Biochemist: The target is the SMI1-KNR4 cell-wall protein from Burkholderiales, possibly just one domain: MYDDLLPLKTPEKLLGNLKPVDAADLRRKHADLPDDYVSFLSRIGAGTIGRSQYSLYTGLVEPGFVYGDVPPQLAGVLLFGDDFQGFNAGFRTKTWEVVEIDPLDRRVHVAAPSFEAFIRNTIKNLL

The starting design is a 63-residue minibinder: MTKDEAYKIYRNFVKAQDKLLRLKISFILMENGDDEDAKEEIKELFKQQRENYEKFLEKILKQ

Modelled complex:
């Protein structure tokens, strides 16, 4: 999975700064993680995509760490990244769909049906 | 939007971004073996964070 993205991992290319994360460490913290997310982090990596164009965290982050008092619309959401402009992305853990959170009002919308769909579209738009 | 509402939105944004900046710095420090590479990456994060705050402030003041 993601072998077609490996040419983008050379040092000056879009994914060149991403560092692989141990899949076992990810699964130890969250046993239910989607395979396409774990595969991306373990085969391609986490960190900064491009020149501060997207940030992928080394694992999932609780919304309460970022936002403090968590409004009800963020219940069951875990964050995996942000666009450096305030839009966090994460999983709605009931469905593992990808959602984005608007920094103005913390409104949540479905951004993609899966991590693979989300990250491939993000990479495509940055090329 | 009122100025009080804009201030609250900006304050909440800054608090969230500061938490994320700290997370990203810890990430760099744990993964980089070379201190000079880590310092340069962290400097770039601070620069980007300042630009992000300025852009967001402009966005909410144009409301």
């Amino acid at each position: 999975m993601y072998d077609d993205l490996l040419p983008l991992k050379t040092p000056e290319k879009l994914l060149g700064n991403l560092k692989p994360v141990d899949a076992a460490d990810l699964r130890r913290k969250h046993a239910d993680l989607p395979d396409d997310y774990v595969s991306f982090l373990s085969r391609i990596g986490a960190g900064t995509i491009g020149r501060s164009q997207y940030s992928l965290y080394t694992g999932l982050v609780e919304p309460g760490f970022v936002y403090g008092d968590v409004p009800p619309q963020l219940a069951g959401v875990l964050l995996f990244g942000d666009d450096f402009q305030g839009f966090n992305a994460g999983f709605r853990t009931k469905t593992w769909e990808v959602v984005e959170i608007d920094p103005l009002d913390r409104r949540v919308h479905v951004a993609a049906p899966s991590f693979e769909a989300f990250i491939r579209n993000t990479i495509k738009n940055l090329l | 939007m009122t100025k009080d509402e804009a201030y609250k939105i900006y304050r909440n944004f800054v608090k969230a971004q500061d938490k994320l900046l700290r997370l990203k710095i810890s990430f760099i420090l744990m993964e980089n073996g070379d201190d000079e590479d880590a310092k340069e990456e962290i400097k770039e994060l601070f620069k980007q964070q300042r630009e992000n705050y300025e852009k967001f402030l402009e966005k909410i003041l144009k409301q």

Where do they meet?

Structural biologist: The binder's first helix lies across the target's Tyr57, Val66, Tyr67 and Asp82, while its second meets the target's Phe84, Pro103 and Leu104. All structures and effects here are computed, not measured, and come from comparing predicted interfaces.

Biochemist: With that design as the incumbent, what does I9M+A16S+L23H do?

Structural biologist: It ranks far worse. In the incumbent, binder Ile9 rests on target Leu104, binder Ala16 on target Val66 and Tyr67, and binder Leu23 on target Tyr57. The variant has no reliable pose, so no single substitution can be blamed.

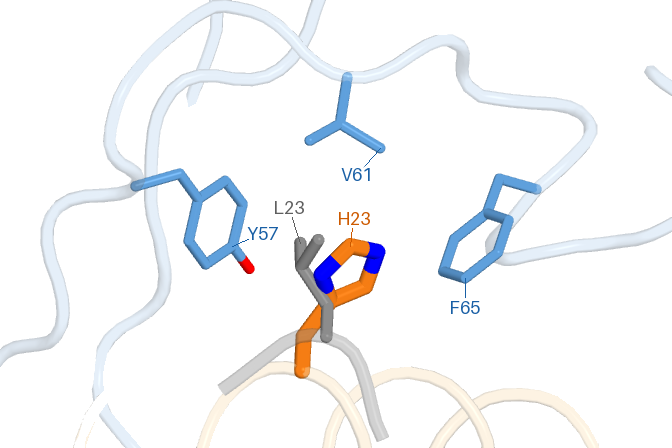
L23H beside target Tyr57, Val61 and Phe65, with the old side chain gray, the new one orange and target residues blue. In every panel, a dashed line is a polar contact in that particular model; the text goes by what most predictions agree on, which may be fewer bonds.

Biochemist: And F13W+L20W?

Structural biologist: The pair is predicted to be strongly deleterious. Binder Phe13 lay against target Gly86 and Pro103, and binder Leu20 against target Tyr57 and Val66. Tryptophan may be too bulky at either spot, but the model cannot place this variant with confidence.

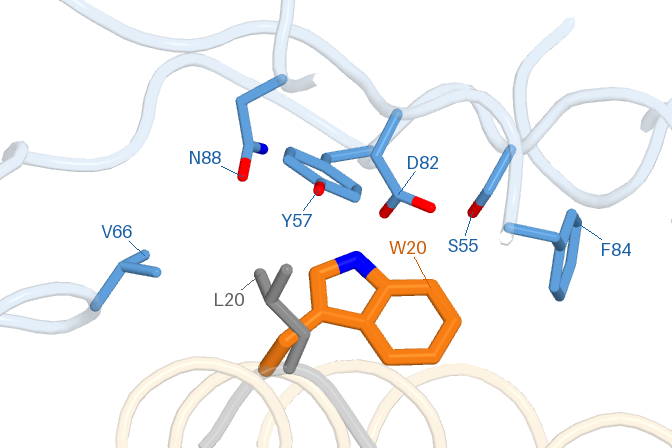
L20W, overlaid on the incumbent's pose, near target Tyr57, Val66 and Asp82.

Biochemist: What about L20M+F56I?

Structural biologist: It is less likely to bind, by the model. Binder Met20 leaves target Tyr57 and reaches Asp82, Gly86 and Asn88, polar surroundings that methionine may suit poorly. Binder Ile56 keeps target Leu104 but loses Pro103, which the phenylalanine covered.

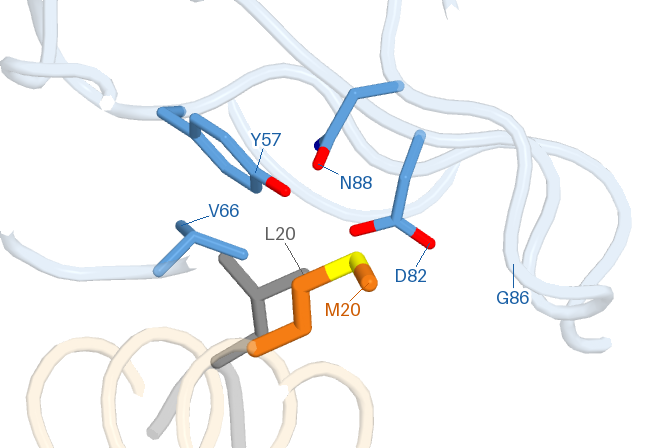
L20M among target Val66, Asp82, Gly86 and Asn88.

Biochemist: How does A16L+L23P+E31G fare?

Structural biologist: It is computed to be highly unfavorable, with no dependable pose. These binder positions touched target Val66 and Tyr67, Tyr57, and Lys19, respectively. Proline and glycine both tend to destabilize helices, so the first helix may suffer.

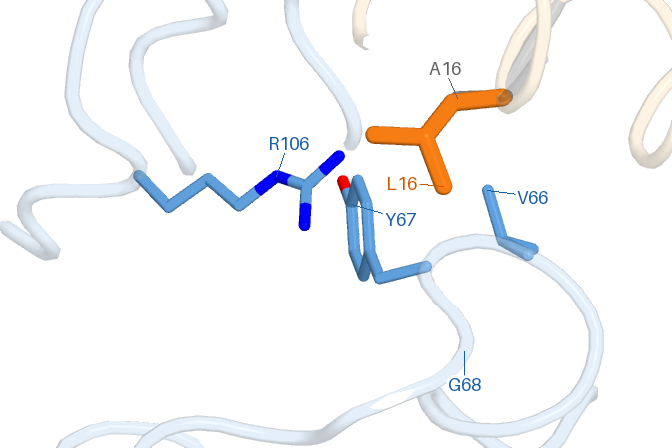
A16L, overlaid on the incumbent's pose, near target Val66 and Tyr67.

Biochemist: And A16Y+E44A?

Structural biologist: This variant ranks far worse, and its placement is uncertain. Binder Glu44 only grazed target Ser52, whereas binder Ala16 sat against target Val66 and Tyr67, so crowding by the tyrosine seems the likelier cause.

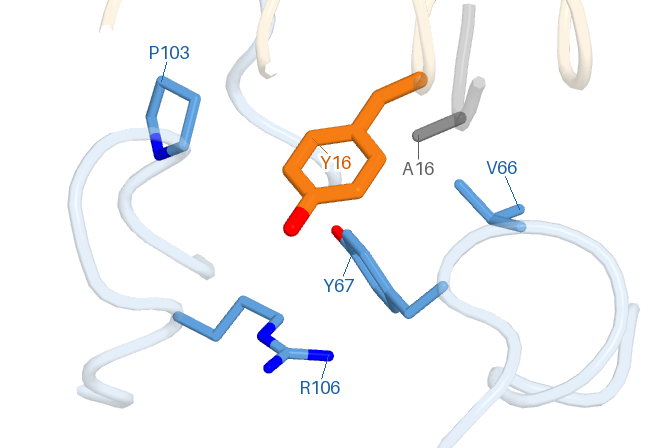
A16Y beside target Val66, Tyr67 and Arg106.

Biochemist: What does L20R+E31L do?

Structural biologist: It is predicted to be strongly beneficial and becomes the incumbent. Where leucine offered only packing, binder Arg20 keeps target Val66, lies against Asp82, and hydrogen-bonds to Tyr67, Asn88 and the Gly86 backbone. A long side chain tipped with donors appears to suit this partly polar pocket. Binder Leu31 keeps the glutamate's contact with target Lys19 and adds Ala46 and Thr58. Either substitution could account for much of the gain.

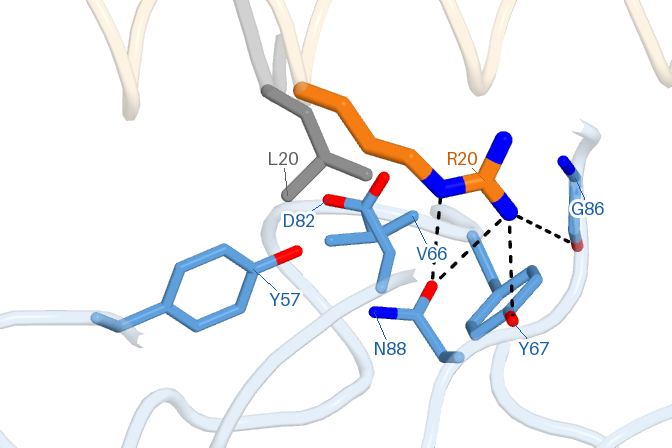
L20R among target Tyr67, Asp82, Gly86 and Asn88.

Biochemist: On that background, what about F27D+Q48A+N52A?

Structural biologist: The model finds it more likely to bind, making it the new incumbent. Binder Phe27 packed against target Tyr57 and Thr58; Asp27 instead hydrogen-bonds to that threonine's side chain and backbone. Binder residue 48 shifts from target Ser52 to Phe84, while binder residue 52 gives up its hydrogen bond to the target Phe84 backbone. Binder Asn12 also gains a backbone hydrogen bond to target Arg106. The aspartate's polar fit may help, but its share isn't isolated.

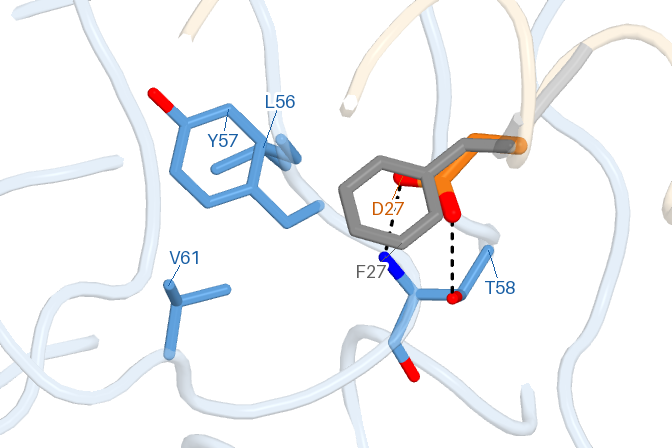
F27D beside target Tyr57 and Thr58.

Biochemist: And L23I+L45I?

Structural biologist: That is predicted to be neutral, so the incumbent stays. Like the leucines, binder Ile23 touches target Tyr57, Val61 and Phe65, and binder Ile45 touches target Phe84. Both patches seem to accept either isomer.

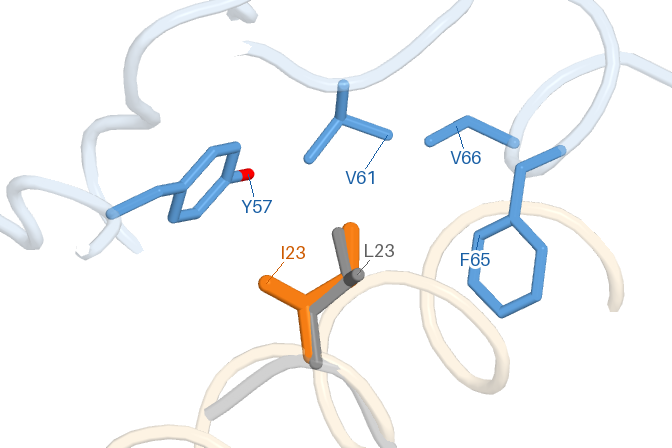
L23I against target Tyr57, Val61 and Phe65.

Biochemist: How about R22E+K24Q+L45I?

Structural biologist: It ranks worse. Binder Gln24 hydrogen-bonds to target Thr48 but lacks the lysine's salt bridge to target Asp82. Binder Arg20 takes over that bridge, losing its bonds to target Tyr67 and Gly86. Binder Glu22 only brushes target Phe65, and L45I was tolerated earlier, so the lost lysine is the likeliest cause.

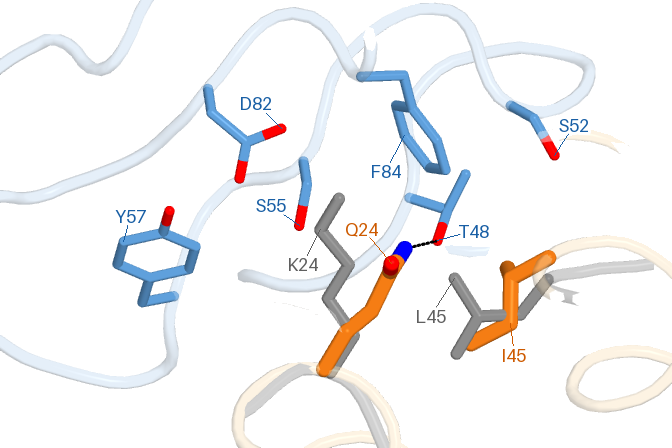
K24Q and L45I near target Thr48, Asp82 and Phe84.

Biochemist: What happens with A16Y+L31E+F56L?

Structural biologist: It is far less likely to bind, by the model, and finds no convincing pose. Binder Ala16 touched target Tyr67, binder Leu31 covered target Lys19, Ala46 and Thr58, and binder Phe56 covered target Pro103 and Leu104. Added bulk or lost hydrophobic packing could be responsible.

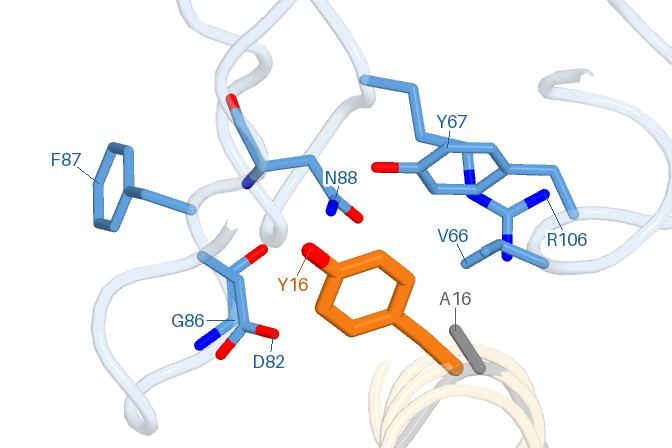
A16Y, overlaid on the incumbent's pose, near target Val66, Tyr67 and Arg106.

Biochemist: And F13H+A16L?

Structural biologist: The combination is computed to be unfavorable. Binder His13 keeps target Gln85 but loses Pro103. Binder Leu16 adds target Val66 alongside Tyr67, yet binder Asn12 loses its bond to target Arg106. The larger residue may nudge the helix, or histidine may cover the proline poorly.

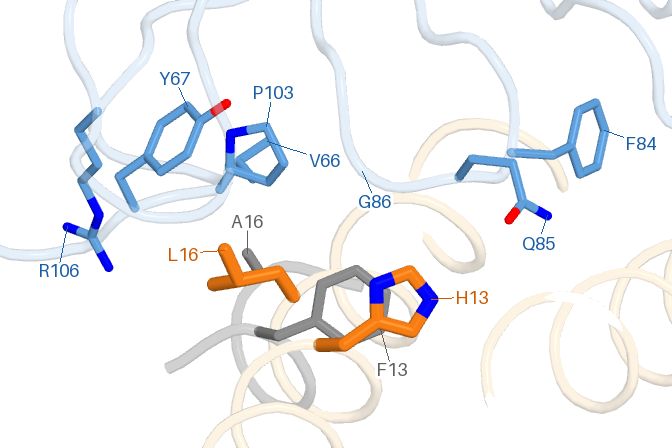
F13H and A16L near target Val66, Tyr67, Gln85 and Pro103.

Biochemist: What about A16E+K24Y?

Structural biologist: It is predicted to be deleterious. Binder Glu16 gains a salt bridge to target Arg106, while binder Tyr24 trades the bridge to target Asp82 for a hydrogen bond and adds packing on Tyr57. However, binder Asn12, Gln17 and Arg20 lose hydrogen bonds to target Arg106, Phe84 and Tyr67, respectively, which may outweigh those gains.

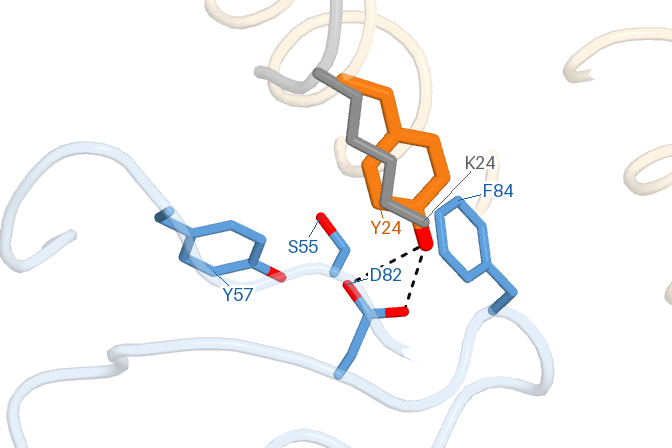
K24Y among target Ser55, Tyr57, Asp82 and Phe84.

Biochemist: How does E41L+K55Y compare?

Structural biologist: It ranks about level, and the incumbent stands. Binder Leu41 settles against target Asn17, which the glutamate only skimmed. Binder Tyr55, like the lysine, hardly reaches target Gln85. Both positions look peripheral.

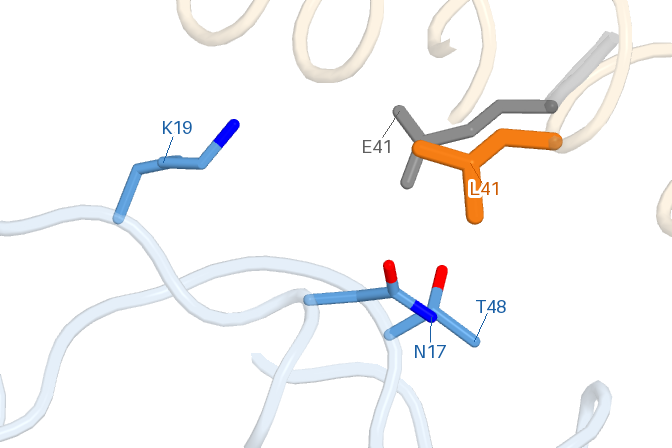
E41L near target Asn17 and Lys19.

Biochemist: And L23F+A48L+I60S?

Structural biologist: That ranks far worse. Binder Phe23 adds target Val66 to the leucine's contacts, binder Leu48 adds target Ser52, and binder Ser60 loses a faint touch on target Leu104. Meanwhile binder Lys24 slips off target Ser55 and Phe84, and binder Asn12 loses target Arg106. Extra bulk may disturb the fit, or serine may weaken the binder's own packing.

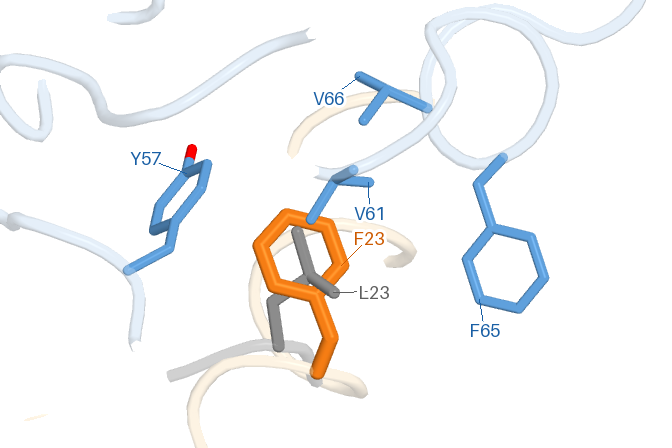
L23F against target Tyr57, Val61, Phe65 and Val66.

Biochemist: What does E41Q+K55H do?

Structural biologist: It is computed to be neutral and isn't carried forward. Binder Gln41 now rests on target Asn17, and binder His55 stays at the fringe of target Gln85. Binder Asn12 loses its bond to target Arg106 here too, so that loss alone probably doesn't explain the earlier declines.

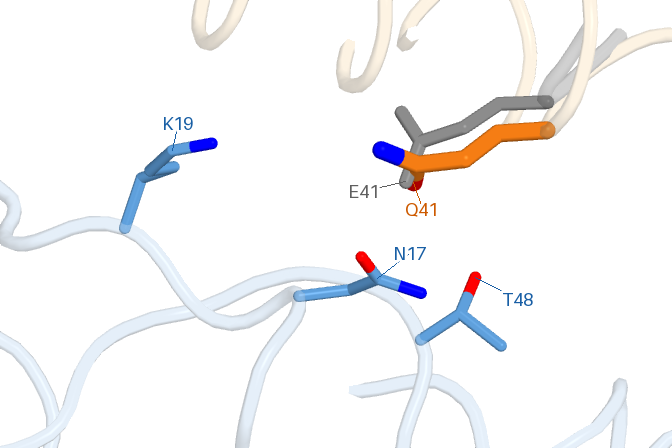
E41Q near target Asn17 and Lys19.

Biochemist: And E44S+L45E+F56Y?

Structural biologist: The model rates it much less likely to bind and offers no trustworthy pose. Binder Glu44 was marginal, but binder Leu45 lay on target Phe84, and binder Phe56 on target Pro103 and Leu104. A charge or hydroxyl may be unwelcome on those nonpolar surfaces.

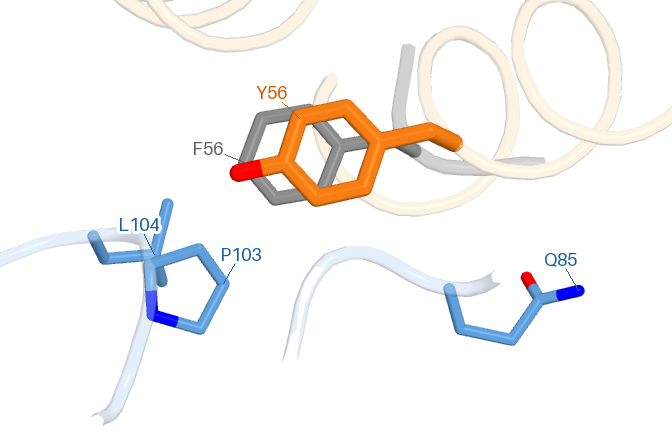
F56Y beside target Gln85, Pro103 and Leu104.

Biochemist: Which design comes out best?

Structural biologist: The one carrying L20R+F27D+E31L+Q48A+N52A, which ranks far better than the start and has a confidently predicted interface: MTKDEAYKIYRNFVKAQDKRLRLKISDILMLNGDDEDAKEEIKELFKAQREAYEKFLEKILKQ

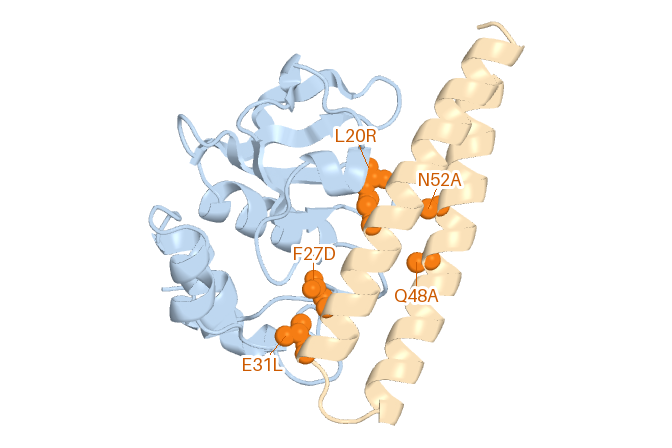
The final complex, with the target pale blue, the binder pale orange and side chains that differ from the start as orange spheres.

Biochemist: So what does this target want from a binder?

Structural biologist: The predictions favor a polar center flanked by hydrophobic packing, though substitutions always came in groups, so individual preferences are inferred. In the center, they favor binder Arg20 bonding to target Tyr67, Gly86 and Asn88, binder Lys24 pairing with target Asp82, and binder Asp27 bonding to target Thr58.

Around it, they favor leucine or isoleucine at binder position 23, against target Tyr57, Val61 and Phe65, and at binder position 45, against target Phe84. Binder Leu31 suits target Ala46 and Thr58, while binder Phe13 and Phe56 cover target Pro103, with Phe56 and Ile9 on target Leu104. Alanine serves at binder positions 16, 48 and 52, and binder positions 41 and 55 look permissive.

The predictions argue against enlarging binder Ala16, replacing binder Lys24 or either of those phenylalanines, putting proline in the first helix, or setting a charge against the ring of target Phe84.